Mutating a nanobody against a putative glutamine amidotransferase

The target is a putative glutamine amidotransferase: MKFIGITCSVENKKIFLNRDYIESIAKLGFFPLIISPDITEKVIESIDEISGLIISGGGDINPEFYGERNTACKKLVPDERVLAEMKLIEIFIQKEKPVLGICYGMQLMNVFFQGTLYQNIETEIDHTKGSHEIKVVDDFLIKKDVYVVNSSHHQAVKSLGRGLEIFCMAGDGVVEGFYLKGHPFFVGVQWHPERDFSEASLSIWQSFAKKIK

The starting nanobody, numbered sequentially along its chain: QVQLVESGGGLVQAGGSLRLSCAASGFTRLLGIMAWFRRAPGKEREFVAAIRLDDGSTYYADSVKGRFTISRDHAKNTVSLQMNSLRPEDTAVYYCAAIFSEIRSVSDPGLYLYWGQGTRVTVSA

Predicted complex (target, then binder):
């Protein structure tokens, strides 16, 4: 049985995670291990027992982490979650283990690599709900084509993090996916592949699963 | 395993100088910011100095400006704190801190991800 760590939301005395994430991991034949900030050090100590990492969705990253004042963030993720996830990203990169960042998780990966975020986007495409097209421009993970993906975010990559390569974008230029060059699988996607069975989403899950050892 | 290891602490008389070093090892990529904090007996941890590793920009607490200099050595993956004109009030354990991202409020210890174990500096009257 292969264990996949997945991070979760933290709010006061509660942790929570949408069931779609657990179902997606289980469907791939893996055992989901929910990681709150409280157990991050134990996960690091046991890194050889954990085969991959998923950084789940969430709220807005405190702009202090990318050198900005808060001007348009809505609901901030507690700094303790951000810091814990950065430690996890570092050890999983060091051990060359697959990492997938989803929505907030993609944005955190960007910030971890010294990128920045638009704190609120206003374009001709509504990214807060529904679905929209993406164009895959690099076939590292998904065949080059146009796909339809779900969308549920108000922030986006502004400056791309160092060492990251874009593989897909929305029609308004919003970055929808990137990977870390030179790593077996370190991929961020702006949509929610756990929420649908779209061709793009299935491709992400299949590519992630192929790299689990 | 990622580590920050401080060195160079010790006993020095007032008016003297001391150079602290912080070696960063086990990191797979360049750190964004490194900083020094200190904790005197019975007091809270306070900011001393920080340096941005991409462009070399430096920041200092008012209490150490003109006396302390933070610098980087790319060849040795180290950051140093040159402390001149030391006073008894500088007596503290000095901690190195680091993070990958480019934080705005460099003096906020809550925004730093990695910490060393500290090196003790004692300044005698």
């Amino acid at each position: 049985m292969k264990f996949i760590g997945i991070t979760c939301s933290v709010e006061n005395k509660k942790i929570f995670l949408n069931r779609d994430y657990i179902e997606s991991i289980a469907k791939l034949g893996f055992f989901p291990l929910i990681i709150s900030p409280d157990i991050t050090e134990k996960v690091i100590e046991s890194i050889d027992e954990i085969s991959g990492l998923i950084i789940s969705g969430g709220g807005d990253i405190n702009p202090e982490f990318y050198g900005e004042r808060n001007t348009a963030c809505k609901k901030l993720v507690p700094d303790e979650r951000v810091l814990a996830e950065m430690k996890l990203i570092e050890i999983f990169i060091q051990k060359e283990k697959p990492v997938l960042g989803i929505c907030y998780g993609m944005q955190l990966m960007n910030v971890f690599f010294q990128g920045t975020l638009y704190q609120n986007i206003e374009t001709e495409i509504d990214h807060t709900k529904g679905s929209h097209e993406i164009k895959v421009v690099d076939d590292f993970l998904i065949k080059k084509d146009v796909y339809v993906v779900n969308s549920s975010h108000h922030q986006a990559v502004k400056s791309l993090g160092r060492g990251l390569e874009i593989f897909c974008m929305a029609g308004d230029g919003v970055v929808e996916g990137f990977y870390l060059k030179g790593h077996p699988f370190f991929v961020g996607v702006q949509w929610h592949p756990e929420r649908d069975f779209s061709e793009a989403s299935l491709s992400i899950w299949q590519s992630f699963a192929k790299k689990i050892k | 395993q990622v580590q920050l290891v401080e060195s160079g602490g010790g006993l020095v008389q007032a008016g003297g100088s001391l150079r602290l070093s912080c070696a960063a090892s086990g990191f797979t990529r360049l750190l964004g910011i490194m900083a020094w904090f200190r904790r005197a007996p019975g007091k809270e941890r306070e900011f001393v100095a920080a340096i941005r590793l991409d462009d070399g920009s430096t920041y200092y607490a008012d209490s150490v400006k003109g006396r302390f200099t933070i610098s980087r050595d790319h060849a040795k993956n180290t950051v140093s704190l040159q402390m001149n004109s030391l006073r008894p009030e500088d007596t503290a354990v000095y901690y190195c801190a680091a993070i990958f991202s480019e934080i705005r409020s460099v003096s906020d210890p809550g925004l730093y991800l990695y910490w060393g174990q500290g090196t003790r500096v004692t300044v005698s009257a």

All structures and outcomes here are computed predictions, and no binding has been measured.

The first candidate has Phe27→Lys in the binder's CDR1 loop, and predicted binding suffers greatly. Phe27 only grazes target Glu90, yet with lysine there the binder cannot be placed reliably. So slight a contact does not explain the loss; perhaps the ring supports the loop's own shape. The starting design stays.

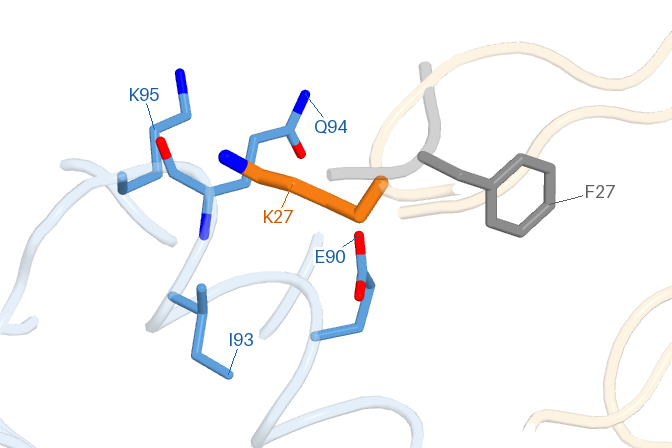
Phe27→Lys laid onto the earlier pose near target Glu90 and Gln94, with the old side chain gray, the new one orange and target residues blue. The close-ups each come from a single predicted structure, whose polar contacts are dashed; the discussion ignores those that don't recur across predictions.

Carrying Ser101→Tyr + Glu102→Trp in CDR3, the binder is predicted to bind far worse than the best design so far. Ser101 hydrogen-bonds to the backbone of target Phe65, and Glu102 pairs backbone to backbone with target Gly67. The variant has no dependable pose. Two large rings may prevent the close approach these bonds require.

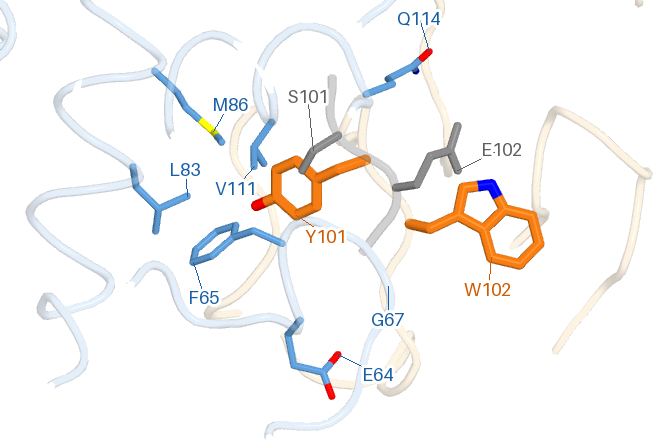
Ser101→Tyr + Glu102→Trp, with target Phe65, Gly67, Met86 and Val111.

Following Ser101→Ile + Leu111→Tyr, both in CDR3, the binder is expected to bind more weakly. Isoleucine lacks the hydroxyl that bonds to the target backbone, while tyrosine enlarges a side chain resting against target Glu64 and Phe65. Either could be costly, and the new contacts are too uncertain to read.

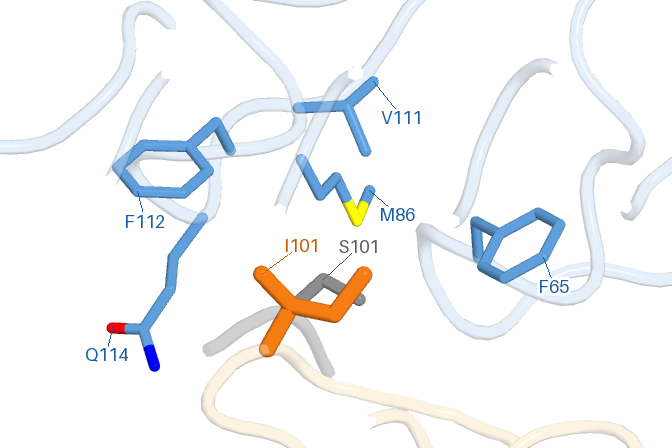
Ser101→Ile, with target Phe65, Met86 and Val111.

The Gly26→Asn + Ser105→Phe form performs worse in the prediction than the best design so far. Gly26 in CDR1 brushes target Glu90 and Gln94, while Ser105 in CDR3 hydrogen-bonds to target Glu64 through both backbone and side chain. No clear pose emerges, but phenylalanine has no hydroxyl to offer a carboxylate, which may contribute.

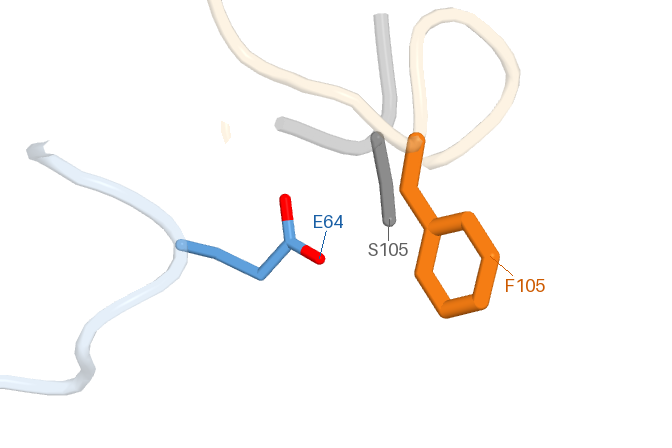
Ser105→Phe, with target Glu64.

With Asp54→Trp + Ile99→Leu, computed binding suffers badly. Asp54 in CDR2 makes no lasting contact, and Ile99 in CDR3 lies against target Phe65. The variant's placement is uncertain, and the old contacts hardly explain so large a drop. Leucine branches differently from isoleucine and may fit less well, but the tryptophan could equally be responsible.

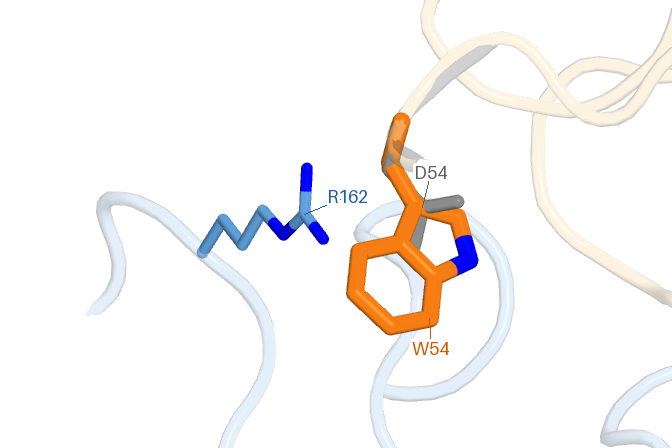
Asp54→Trp laid onto the earlier pose, with target Arg162.

Carrying Arg29→Phe + Ser105→Lys, the binder is modelled as binding far worse than the best design so far, which is still the start. Arg29 in CDR1 hydrogen-bonds to the backbone of target Phe112 and leans on both it and target Phe113. Phenylalanine cannot make that side-chain bond. Lysine complements target Glu64 in charge but may be too long to replace serine's close hydrogen bond. There is no trustworthy pose to check either idea.

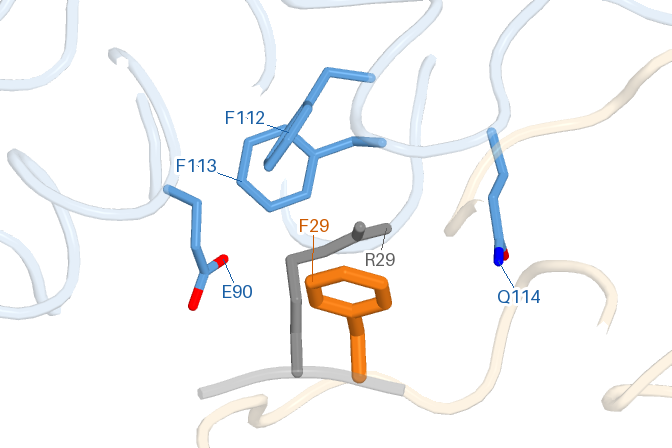
Arg29→Phe laid onto the earlier pose, with target Phe112 and Phe113.

Following Leu30→Ser + Leu113→Ala, the binder is predicted to bind much more strongly. Leu30 in CDR1 skims target Gln114 and Arg162, and serine skims only Gln114. In CDR3, Leu113 sits against target Leu83, Met86 and Lys87, whereas alanine trades that packing for a backbone hydrogen bond to Lys87. A smaller side chain may let the main chain approach this helix, although Ser30 could share the credit. Both mutations are carried forward.

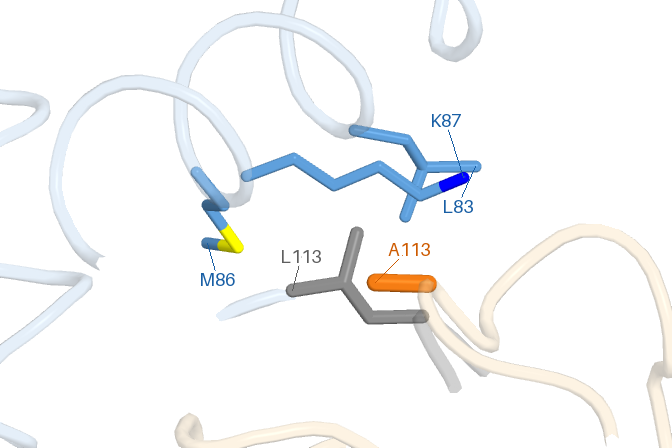
Leu113→Ala, with target Leu83, Met86 and Lys87.

Against the target, the Ser101→Arg + Tyr114→Phe form is computed to perform far worse than the best design so far. The binder adopts a different pose. Ser101 bonds to the backbone of target Phe65 and now also touches target Val111; arginine instead lies along target Met86, Glu90 and Phe112, with a backbone hydrogen bond to Glu90. Binder residue 114, in CDR3, moves from target Lys87 to Glu90, Ile91 and Gln94. New contacts need not mean a better interface, and neither mutation is kept.

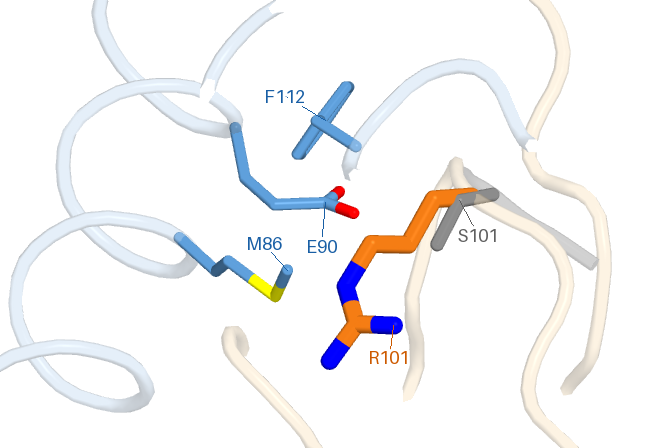
Ser101→Arg, with the old binder laid onto the new pose beside target Met86, Glu90 and Phe112.

With Phe100→Tyr + Ser105→Asn in CDR3, predicted binding falls steeply. Phe100 rests on target Glu90 and Phe112, and its backbone bonds to target Gln114. The variant finds no convincing pose. An added hydroxyl may be hard to accommodate at position 100, or asparagine may fail to reproduce serine's geometry at target Glu64.

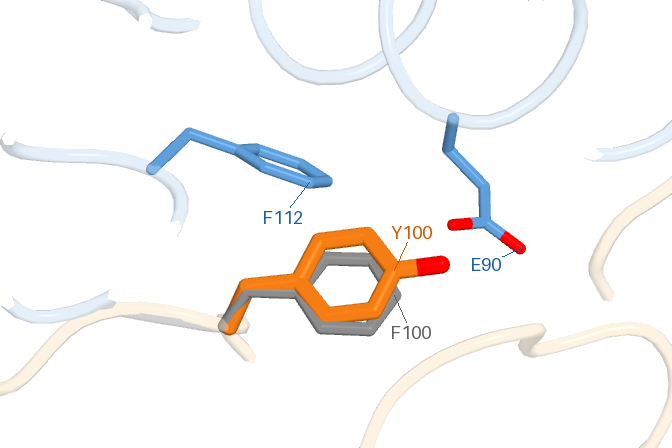
Phe100→Tyr laid onto the earlier pose, with target Glu90 and Phe112.

Carrying Arg29→Ser + Ser101→Pro, the binder is expected to bind better than the best design so far. Arg29 by now only rests on target Phe113, and its replacement has no consistent contact. Proline gives up Ser101's hydrogen bond but nestles against target Phe65, Met86 and Val111. Its compact ring plausibly suits this nonpolar patch and stiffens the loop. Hydrophobicity alone may not suffice, since the isoleucine candidate lost, though each of these comparisons includes a second mutation. Ser29 and Pro101 are both kept.

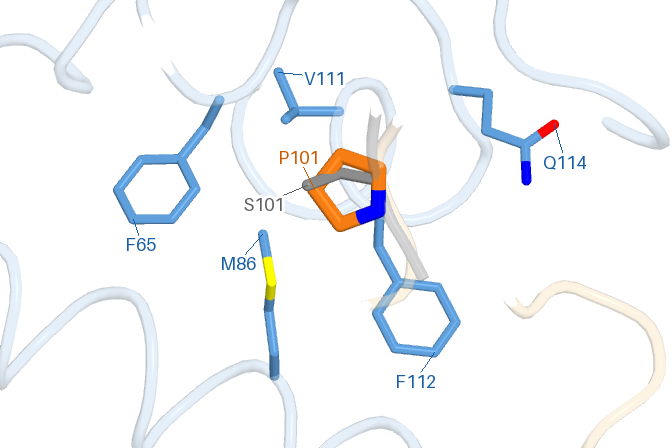
Ser101→Pro, with target Phe65, Met86 and Val111.

Following Pro101→Phe + Tyr114→Phe, modelled binding is much weaker. The mutations remove the proline from its nonpolar patch and the hydroxyl from a tyrosine lying against target Lys87, leaving no reliable pose. Phenylalanine may be too large at position 101. However, Tyr114→Phe has now appeared in two heavy losses and could be harmful itself.

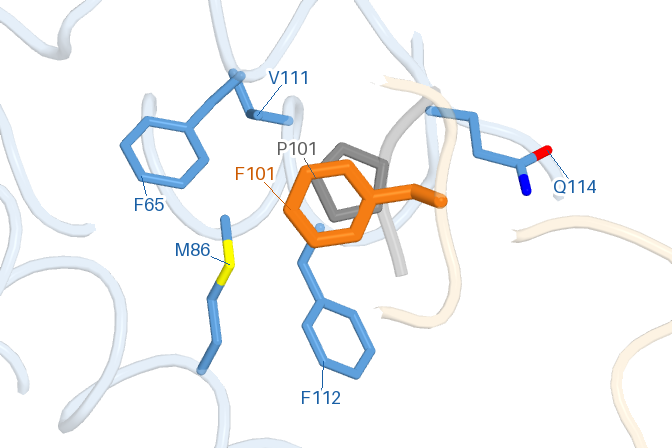
Pro101→Phe, with target Phe65, Met86 and Val111.

The Gly32→Leu form is predicted to perform better than the best design so far. This CDR1 glycine scarcely reaches target Gln114, whereas leucine packs against it. In CDR3, Glu102 gains packing with target Gly67, and Arg104 gains a backbone hydrogen bond to target Glu64, while also nearing the like charge of target Arg69. The single mutation earns the credit, perhaps by filling a gap and settling the neighbouring loop, and it is carried forward.

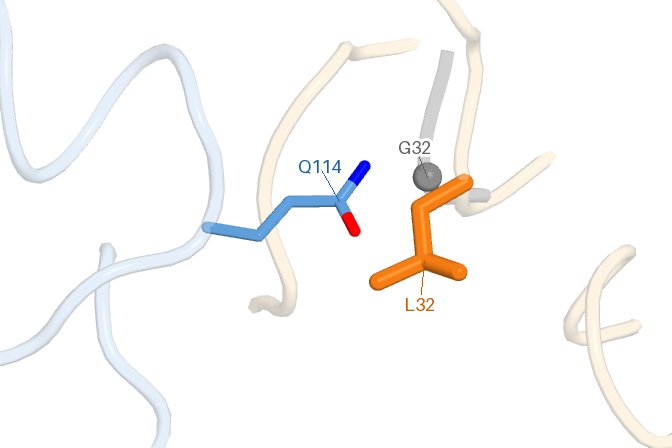
Gly32→Leu, with target Gln114.

With Ser29→Arg + Arg104→Tyr, computed binding suffers severely. In the best design so far, Ser29 now hydrogen-bonds to target Glu90 through backbone and side chain, and touches target Phe112. Arg104 forms a salt bridge and backbone hydrogen bonds with target Glu64, and stretches along target Gly67, Glu68 and Arg69. The variant cannot be placed with confidence, possibly because it disturbs the hold on both glutamates at once.

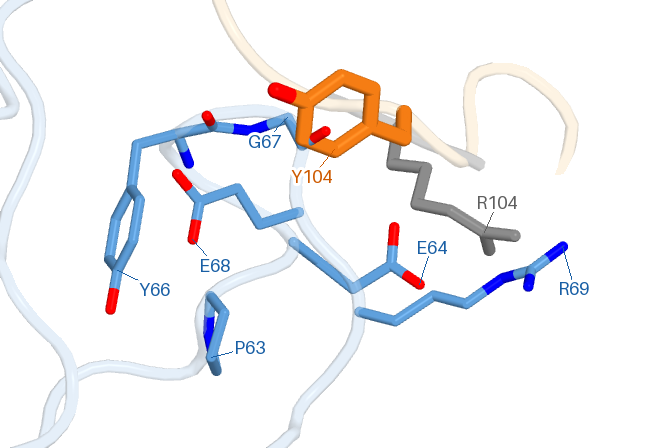
Arg104→Tyr laid onto the earlier pose, with target Glu64, Gly67, Glu68 and Arg69.

Carrying Ile103→Asn + Arg104→Tyr, the binder is predicted to bind far worse than the best design so far. Ile103 in CDR3 gives target Phe65 a nonpolar partner, a role that polar asparagine suits poorly, and neutral tyrosine cannot keep the salt bridge to target Glu64. No settled pose results, and either loss could explain the outcome.

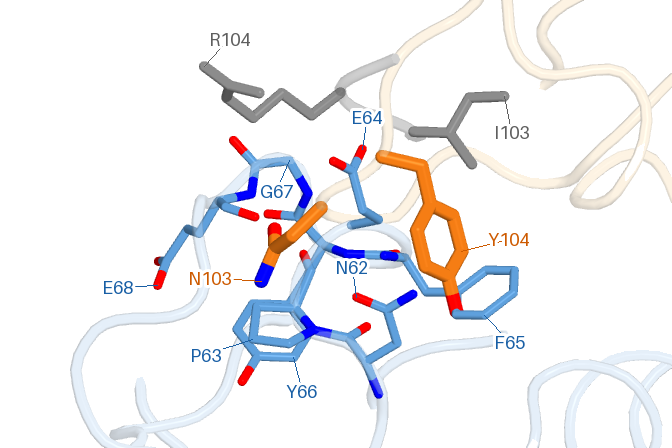
Ile103→Asn + Arg104→Tyr laid onto the earlier pose, with target Glu64, Phe65 and Gly67.

Following Thr28→Asn + Arg104→Lys, the binder is expected to bind far more weakly. Thr28 in CDR1 bonds through its backbone to target Glu90 and rests against target Gln94. Lysine preserves the charge at position 104 but lacks arginine's flat group of several hydrogen-bond donors. Charge alone may therefore be insufficient, although the pose is uncertain and Asn28 could also be to blame.

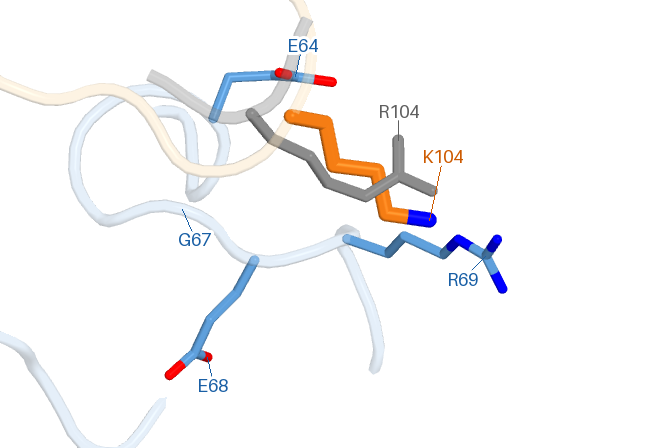
Arg104→Lys laid onto the earlier pose, with target Glu64, Gly67, Glu68 and Arg69.

Against the target, the Gly110→Ser + Ala113→Leu form is modelled as worse than the best design so far. Gly110 in CDR3 lightly touches target Asp79 and Leu83, and serine brushes only Leu83. Leu113 recovers its packing against target Leu83, Met86 and Lys87 but loses the backbone bond to Lys87, and binder Arg104 loses a backbone bond to target Glu64. This supports the earlier case for alanine without isolating it, and Ala113 stays.

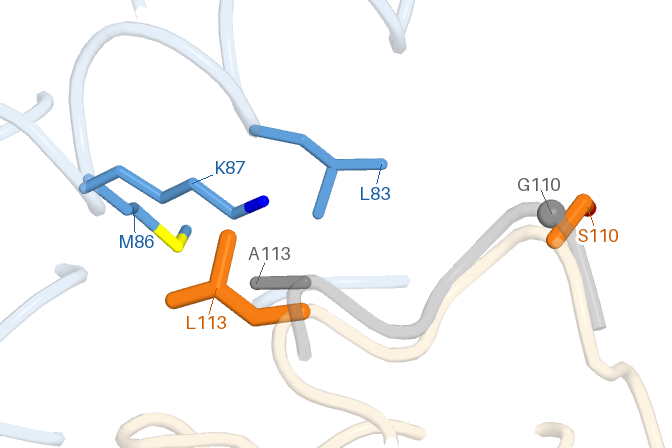
Gly110→Ser + Ala113→Leu, with target Leu83, Met86 and Lys87.

With Ser29→Arg + Tyr112→Trp, predicted binding drops sharply. Arginine exchanges serine's hydrogen bonds to target Glu90 and contact with target Phe112 for packing against target Phe113. Binder residue 112, in CDR3, only grazes target Leu83 with either ring. The contacts point to position 29, though an effect of tryptophan on the loop cannot be excluded. Neither mutation is kept.

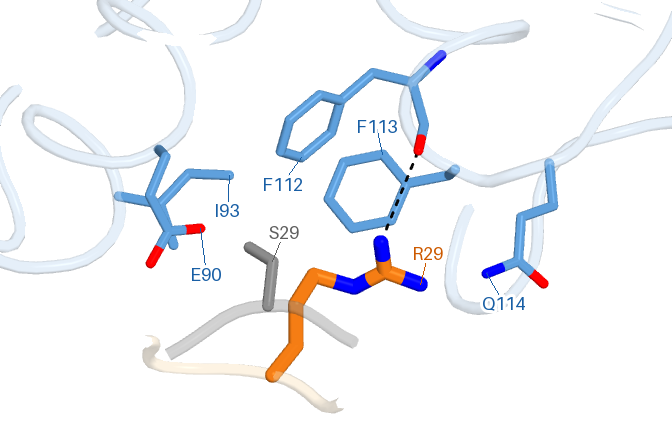
Ser29→Arg, with target Glu90, Phe112 and Phe113.

The best design overall carries Arg29→Ser + Leu30→Ser + Gly32→Leu + Ser101→Pro + Leu113→Ala. Its predicted binding is far better than the start's, and its interface is modelled with confidence.

Its sequence is: QVQLVESGGGLVQAGGSLRLSCAASGFTSSLLIMAWFRRAPGKEREFVAAIRLDDGSTYYADSVKGRFTISRDHAKNTVSLQMNSLRPEDTAVYYCAAIFPEIRSVSDPGLYAYWGQGTRVTVSA

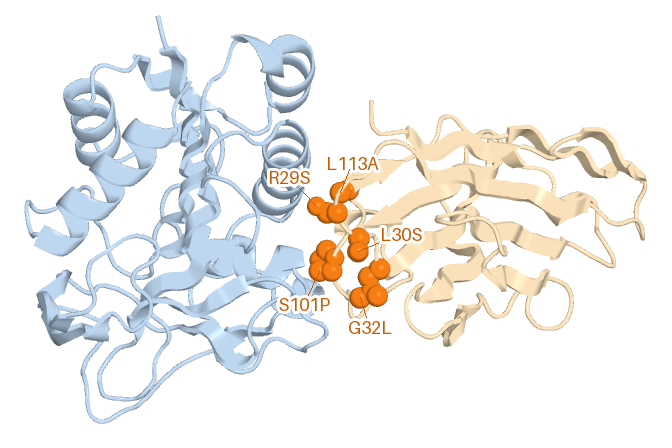
The whole final complex, with the target pale blue, the binder pale orange and the side chains that differ from the start as orange spheres.

The predictions favor a binder whose CDR3 covers the target's nonpolar patch and holds Glu64 beside it. Binder Ile99, Ile103 and Leu111 supply aliphatic side chains around target Phe65, compact Pro101 meets target Met86 and Val111, and aromatic Phe100 lies against target Glu90 and Phe112. For target Glu64, the favored partners are arginine at binder position 104 and a small hydroxyl side chain at 105. At target Lys87, they are a small residue at 113, whose backbone can hydrogen-bond, and tyrosine at 114.

In CDR1, the predictions favor small polar Thr28 and Ser29 bonding to target Glu90, leucine at 32 reaching target Gln114, and Phe27 over lysine despite its slight contact. They argue against bulky side chains at binder positions 101 and 113, arginine at 29, and replacing Arg104 or Ser105, even conservatively. Only the mutations at 27 and 32 are tested alone, so the other preferences are inferences from paired mutations and modelled contacts.